Mutating a minibinder against a bacterial oxidative damage protection protein

Target sequence: MATLKCSRCGQEREAVTNVAFYTGDVKDKLMANACQVCWDEWIKMQIMIINEYRLNLMDPKTDEFLNKQVLAFFNLDGGAKQASVDYVPPEGAE

Starting binder sequence: SREMLYIRAFRKLQYYALKDSSSPTALPTKKQVNELIREYGKDALEMARWVISNFRKNGGDTAEGKMMIRASKFVIKQYKKLNN

Structure prediction before any mutation:
């Protein structure tokens, strides 16, 4: 049972256990910075993004787009965003 | 690469399983699984085996892990029906 300070919610929580289908640098960042609670929220957000943008899941550009989105979701894209705790505007709830 | 194909197949399987978020036991339909198999062929079988092995090592007790293992077993079962 490993904990970390989550880059999104800012709380010390159990680390995500498996992001197996992200690879390379993205996987390393997620495993080091994401809690399981926020990972579960990302999975739901990802579905909403796929629906909202009508993403073609066979397109390699979708892979790149979703990699950028998960890093942004966890504040791992180099920005210092305020959405790392319980305040998250429901941007995908249009 | 083979890893990228597995990731795309996995993401599609996860999408099928979760796109109707009103279901607490969301699983892909037989029709959706058949479509995945038509699109990916043998790579769908290999992806499903990879998913099961990966989640059994880590995260198999999570909601995502349980769902993806169940969905992947369904892919394997359906693949064998269509290709044997």
């Amino acid at each position: 049972m490993a904990t970390l300070k989550c880059s999104r919610c800012g709380q010390e929580r159990e680390a995500v256990t498996n992001v197996a289908f992200y690879t390379g640098d993205v996987k390393d960042k997620l495993m080091a910075n994401a809690c399981q609670v926020c990972w579960d929220e990302w999975i739901k957000m990802q579905i909403m993004i796929i629906n909202e943008y009508r993403l073609n899941l066979m397109d390699p550009k979708t892979d790149e787009f979703l990699n950028k989105q998960v890093l942004a979701f966890f504040n791992l894209d180099g920005g210092a965003k305020q959405a790392s705790v319980d305040y998250v505007p429901p941007e995908g709830a249009e | 690469s083979r890893e990228m194909l597995y990731i795309r197949a996995f993401r599609k399987l996860q999408y099928y399983a979760l796109k109707d978020s009103s279901s607490p036991t969301a699983l892909p339909t037989k029709k959706q699984v058949n479509e995945l198999i038509r699109e990916y062929g043998k790579d769908a079988l290999e992806m499903a085996r990879w998913v099961i092995s990966n989640f059994r090592k880590n995260g198999g007790d999570t909601a995502e892990g349980k769902m993806m293992i169940r969905a992947s077993k369904f892919v394997i079962k359906q693949y064998k029906k269509l290709n044997n």

The site combined a helical face of the target, including Trp39, Ile43, Gln46, Ile47, Ile50, Asn51 and Asp63, with loops bearing Asn18, Phe21, Leu57 and Met58. The 84-residue binder laid its first helix across this surface, while its third helix and the following loop met the target's Asn18. None of these binders was made or assayed, so all structures and binding effects are predictions. Each design was built from, and compared with, the incumbent, meaning the best binder up to that point.

1. With tyrosine in place of Phe55 and glutamine in place of Gly59, the design ranked far worse. Phe55, in the binder's third helix, had rested against target Asn18, and the loop residue Gly59 had grazed target Thr17. No reliable binding arrangement emerged for the mutant. Either addition might have crowded this corner, but their effects could not be separated.

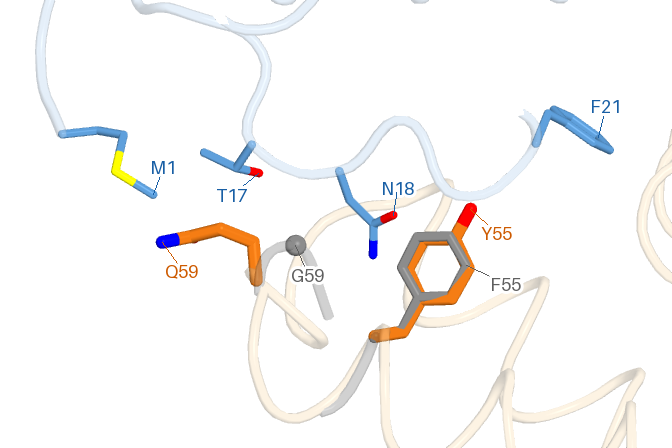
Tyrosine in place of Phe55 and glutamine in place of Gly59 are shown near Thr17, Asn18 and Phe21, with old side chains gray, new ones orange and target residues blue. Each close-up shows one of several predicted models, with close polar atoms joined by dashes; the discussion ignores those that don't recur across predictions.

2. Alanine in place of Phe55 was strongly disfavored by the calculation. Again the binder could not be placed with confidence. A methyl group offers little of the surface that the ring had presented to target Asn18, suggesting that the ring supported this contact, the binder's own fold, or both.

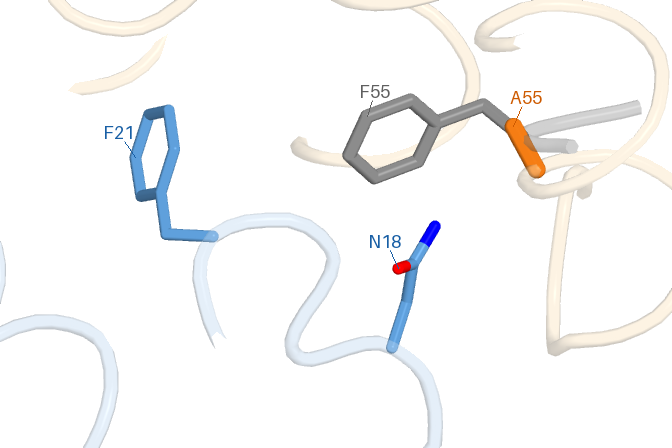
Alanine in place of Phe55 is shown with target Asn18 and Phe21.

3. Asparagine in place of Tyr40, together with tryptophan in place of Asn58, left the ranking about level. Position 40, in the second helix, kept a light touch on target Met58 but lost one on Leu57. The loop tryptophan retained the backbone hydrogen bond to target Asn18 and added packing there, while binder Glu64 came near the like-charged target Asp40. Gains and losses may have cancelled.

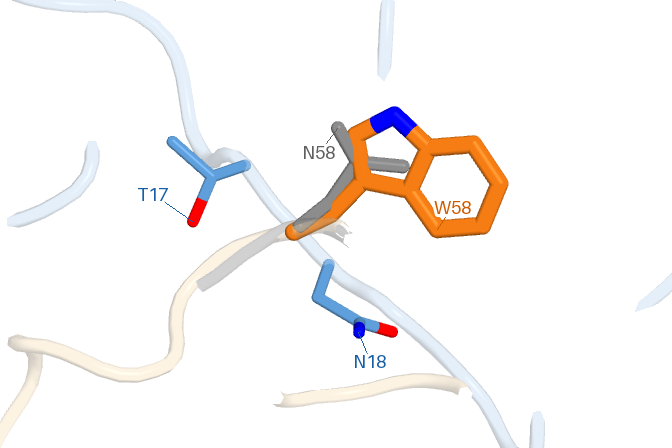
Tryptophan in place of Asn58 is shown with target Thr17 and Asn18.

4. Arginine in place of Glu64 made the modelled interface deteriorate sharply. The glutamate, in the fourth helix, had hydrogen-bonded to target Trp39 and lain against Ile43. Arginine might have seemed suited to the nearby target Asp40, but no dependable complex was predicted, leaving no contacts to explain the result.

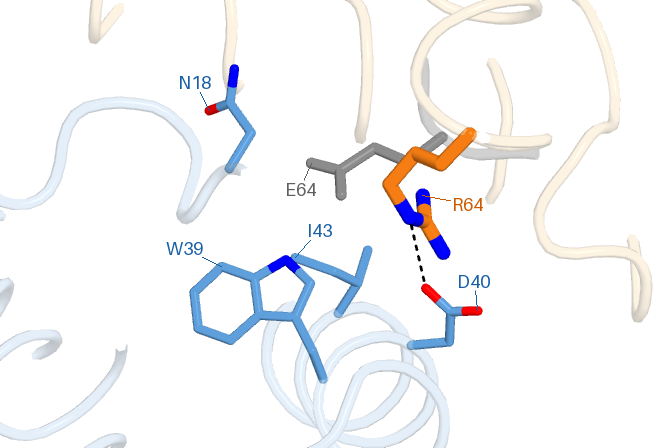
Arginine in place of Glu64 is shown with target Asn18, Trp39, Asp40 and Ile43.

5. Valine in place of Ile7 made no appreciable difference to the ranking. The shorter first-helix side chain still met target Phe21, as binder Tyr6 now did too. Binder Asn58 gained contacts with target Thr17, while Arg11 lost its packing on target Leu57. Isoleucine's extra carbon appeared dispensable.

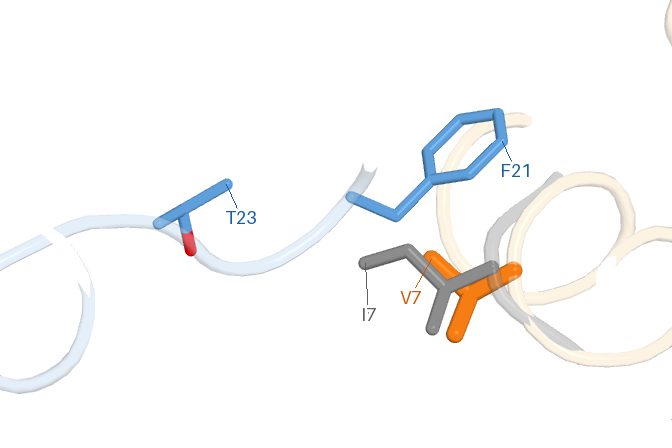
Valine in place of Ile7 is shown with target Phe21 and Thr23.

6. With tryptophan in place of Lys12, the binder was predicted to bind more weakly. The first-helix lysine had lain against target Leu57, and tryptophan reached both Leu57 and Met58. The added contact did not account for the decline, although a rigid ring may have fitted less comfortably than a flexible chain.

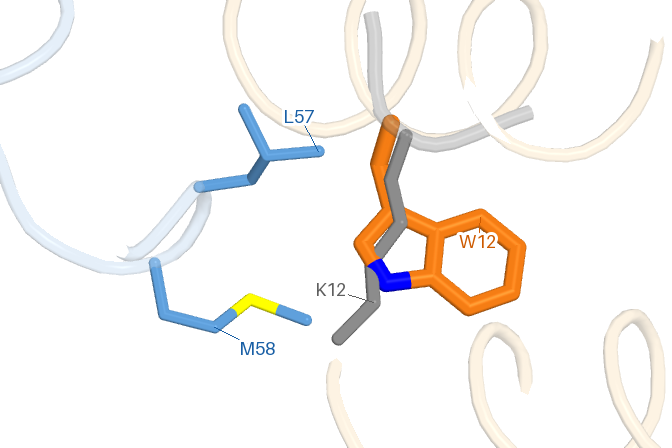
Tryptophan in place of Lys12 is shown with target Leu57 and Met58.

7. Leucine in place of Ala9 improved the modelled interface. Alanine had made no lasting contact from this first-helix position, whereas leucine reached target Met58. Covering methionine's nonpolar side chain with another was the likely benefit. This design became the incumbent.

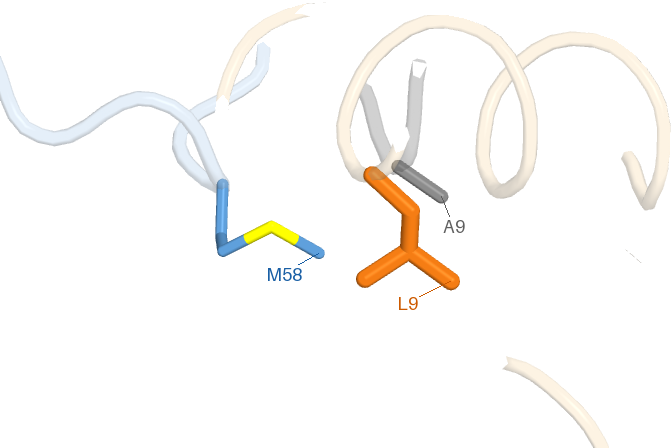
Leucine in place of Ala9 is shown with target Met58.

8. Alanine in place of Glu64 ranked about the same as the incumbent. The hydrogen bond to target Trp39 and the packing on Ile43 disappeared, leaving only a faint contact with Asp40. Those interactions apparently contributed little net benefit, so the earlier arginine had probably introduced a problem of its own. Glu64 stayed.

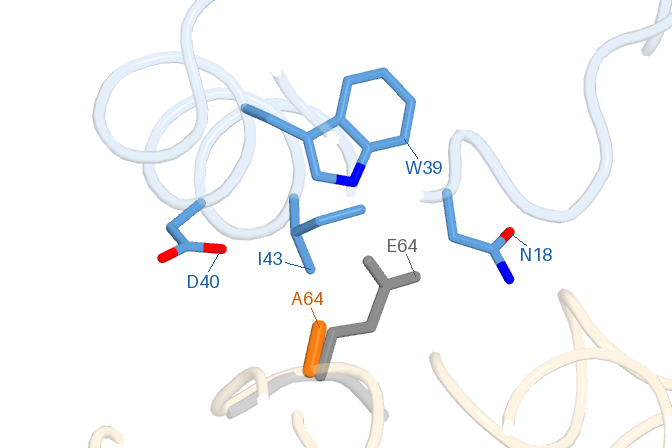
Alanine in place of Glu64 is shown with target Asn18, Trp39, Asp40 and Ile43.

9. The calculation favored alanine in place of Ile7 combined with phenylalanine in place of Ser23. Alanine still touched target Phe21. In the loop after the first helix, serine had made no steady contact, but phenylalanine settled against target Ile43 and Lys44, both of which offer hydrocarbon surface. Hydrogen bonds also appeared from binder Arg11 and Gln14 to target Gln46, and from Asn58 to the backbone of target Thr17. Neither mutation could be credited alone, and both entered the incumbent.

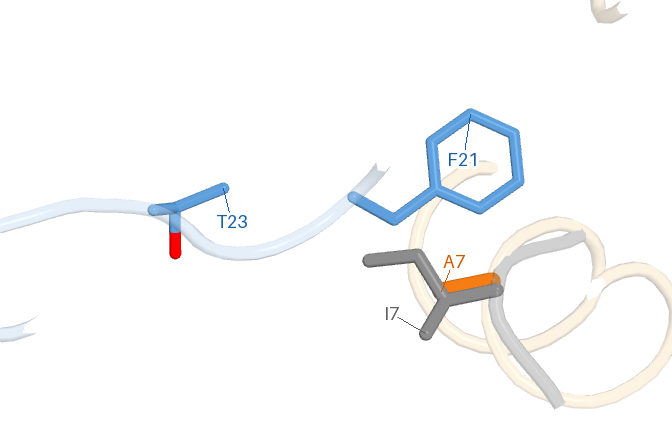
Alanine in place of Ile7 is shown with target Phe21 and Thr23.

10. Tyrosine in place of Phe23 was effectively neutral in the calculation. Its ring lay against target Ile43 and Lys44 just as phenylalanine's had, and the hydroxyl seemed neither to help nor to interfere. Phe23 was retained.

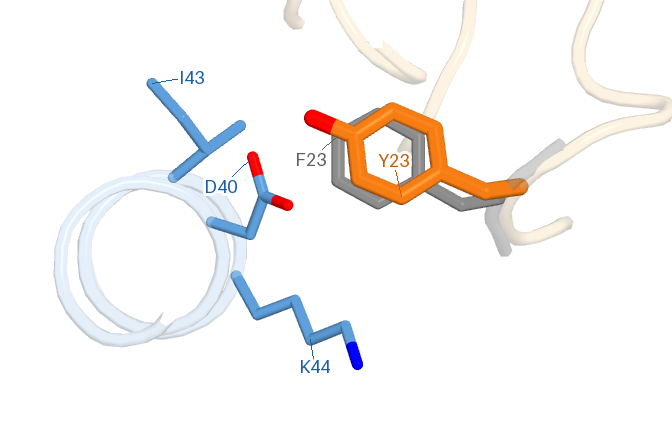
Tyrosine in place of Phe23 is shown with target Asp40, Ile43 and Lys44.

11. The design with isoleucine in place of Tyr40 ranked worse. In the incumbent, the tyrosine leaned on target Met58, but isoleucine made no persistent target contact. Binder Gln14 also lost its hydrogen bond to target Gln46, although Asn54 gained a backbone bond to target Asn18. Losing touch with Met58 entirely, which the earlier asparagine had avoided, may have mattered.

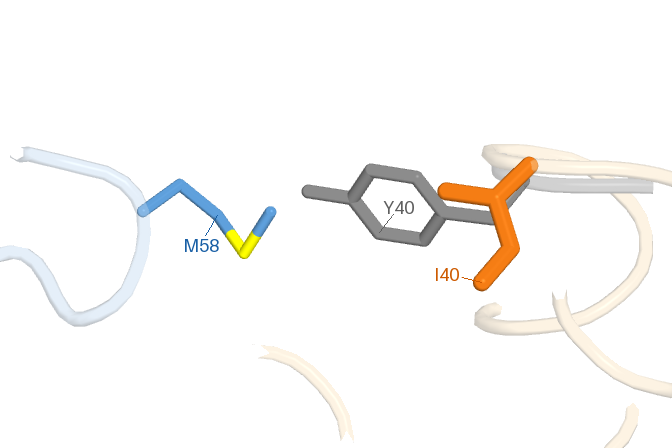
Isoleucine in place of Tyr40 is shown with target Met58.

12. Phenylalanine in place of Arg11 was predicted to bind much more weakly. From the first helix, arginine had formed a salt bridge with target Asp63, hydrogen-bonded to Gln46 and packed against Gln46, Leu57 and Leu66. The ring kept only the packing on Gln46 and Leu57. Binder Arg8, Leu9 and Tyr15 also lost packing contacts, suggesting that the charged side chain had helped seat the whole helix.

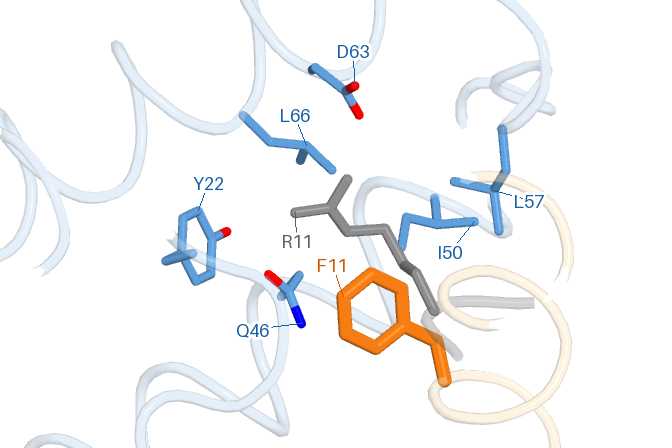
Phenylalanine in place of Arg11 is shown with target Tyr22, Gln46, Ile50, Leu57, Asp63 and Leu66.

13. With glutamate in place of Leu9, the modelled interface deteriorated greatly. The contact with target Met58 vanished, binder Arg8 stopped packing against target Asp63, and Arg11 lost its hydrogen bond to Gln46. Since the original alanine had also lacked the Met58 contact, a negative charge beside this nonpolar patch probably carried an additional cost.

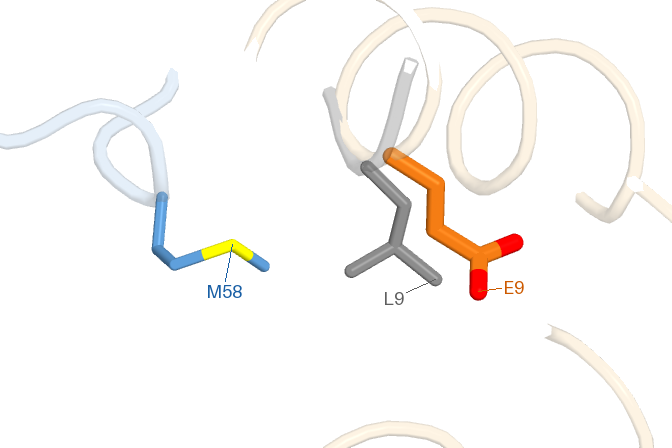
Glutamate in place of Leu9 is shown with target Met58.

14. Histidine in place of Arg11 was disfavored by the calculation. It only brushed target Gln46 and Leu57, giving up the salt bridge to Asp63, and binder Lys12 slipped off Leu57. Histidine is shorter than arginine and mostly uncharged at neutral pH, so, like phenylalanine, it presumably lacked the necessary reach and charge.

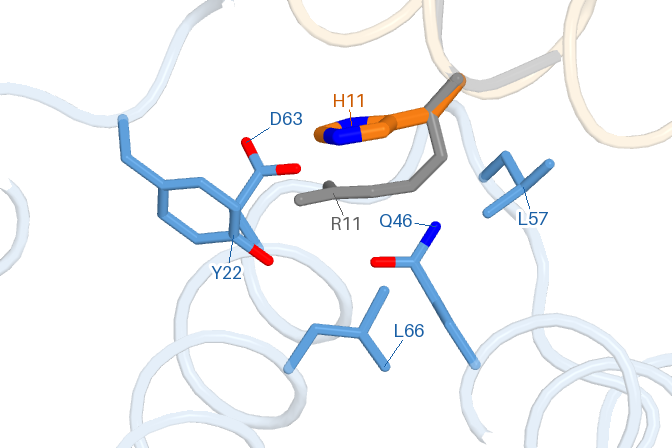
Histidine in place of Arg11 is shown with target Tyr22, Gln46, Leu57, Asp63 and Leu66.

15. Asparagine in place of Phe55 ranked far worse. The small polar side chain scarcely reached target Asn18. Binder Trp50 shifted from target Phe21 to Ala20, and the distant Phe23 lost target Ile43 and Lys44. Together with the alanine result, these changes suggested that the large nonpolar ring helped position the binder as a whole.

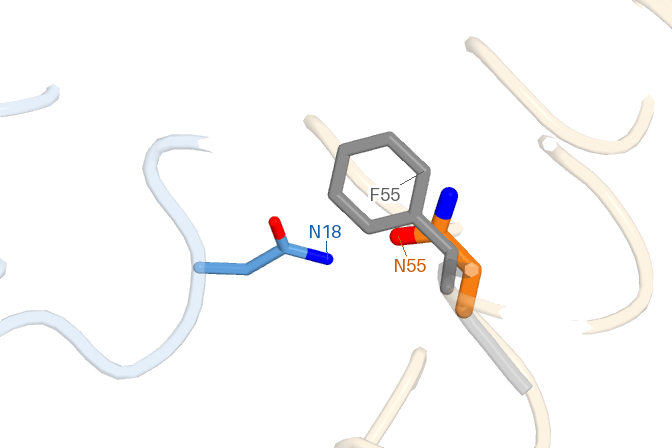
Asparagine in place of Phe55 is shown with target Asn18.

16. Tyrosine in place of Arg8 gave much weaker predicted binding. This first-helix arginine had stretched along target Met58 and Pro60 to form a salt bridge with Asp63. Tyrosine lay on Leu57 and Met58 instead, while binder Leu9 and Tyr40 lost Met58 and Tyr15 lost Leu57. The ring seemed both to forfeit the charge pair and to displace its neighbors.

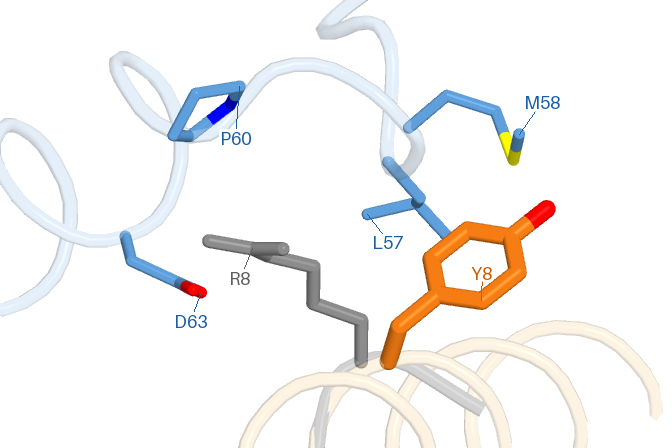
Tyrosine in place of Arg8 is shown with target Leu57, Met58, Pro60 and Asp63.

17. Arginine in place of Tyr40 left the ranking essentially unchanged, and tyrosine stayed. Packing against target Met58 dwindled to a light touch. An aromatic ring was apparently unnecessary here, and among the replacements tried, only isoleucine had lost Met58 altogether.

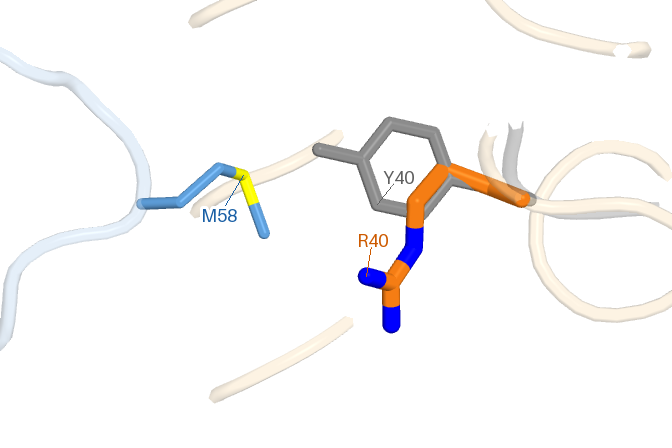
Arginine in place of Tyr40 is shown with target Met58.

18. With asparagine in place of Arg8, the design ranked worse. Like tyrosine, it met target Leu57 and Met58 but not Pro60 or Asp63, and binder Arg11 lost its hydrogen bond to target Gln46. The missing salt bridge was a plausible shared cause, with the smaller asparagine perhaps costing less because it disturbed less neighboring packing.

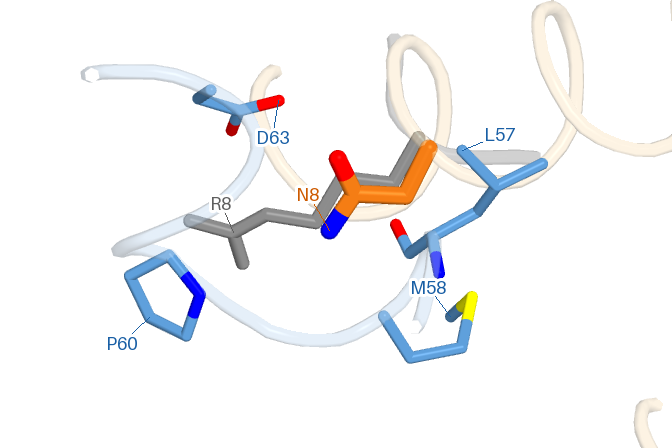
Asparagine in place of Arg8 is shown with target Leu57, Met58, Pro60 and Asp63.

19. Glycine in place of Phe10 was predicted to bind more tightly. The first-helix ring had rested on target Ala20 and Phe21, whereas glycine hardly touched Phe21. Binder Arg11 and Gln14 now packed against Phe21, and Asn54 gained a backbone hydrogen bond to target Asn18. Lost were the hydrogen bonds from Arg11 to target Gln46 and from Asn58 to target Thr17, along with Phe23's contact with target Lys44. Although glycine usually destabilizes helices, removing the ring may have let the target's Phe21 nestle deeper. The mutation was kept.

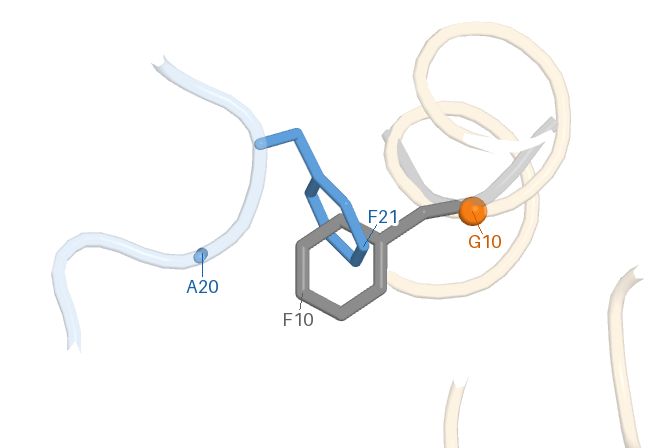
Glycine in place of Phe10 is shown with target Ala20 and Phe21.

That design was the best overall, carrying alanine in place of Ile7, leucine in place of Ala9, glycine in place of Phe10 and phenylalanine in place of Ser23. It ranked far better than the starting binder, and its interface was predicted with confidence.

Final binder sequence: SREMLYARLGRKLQYYALKDSSFPTALPTKKQVNELIREYGKDALEMARWVISNFRKNGGDTAEGKMMIRASKFVIKQYKKLNN

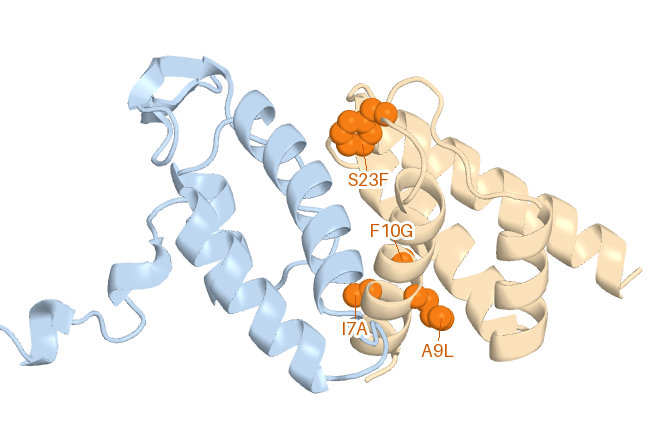
The whole final complex is shown with the target pale blue, the binder pale orange and side chains that differ from the start as orange spheres.

The predictions favored long, positively charged side chains at binder positions 8 and 11, both paired with target Asp63, and phenylalanine at 55 against target Asn18. They also favored nonpolar leucine at 9 beside target Met58, and room around target Phe21, with glycine at 10 and a small residue acceptable at 7. Phenylalanine and tyrosine served equally at 23, beside target Ile43, although the ring's own contribution was never isolated. Binder Gln14, Tyr15 and Leu18 engaged the target's helical face from Ile43 to Asn51, but were never varied.

The calculation argued against replacing either arginine with an uncharged residue, shrinking Phe55, or introducing glutamate at 9, tryptophan at 12, isoleucine at 40 or arginine at 64. Overall, it favored a binder that matched the charge of the target's Asp63, covered Met58 and left space for Phe21.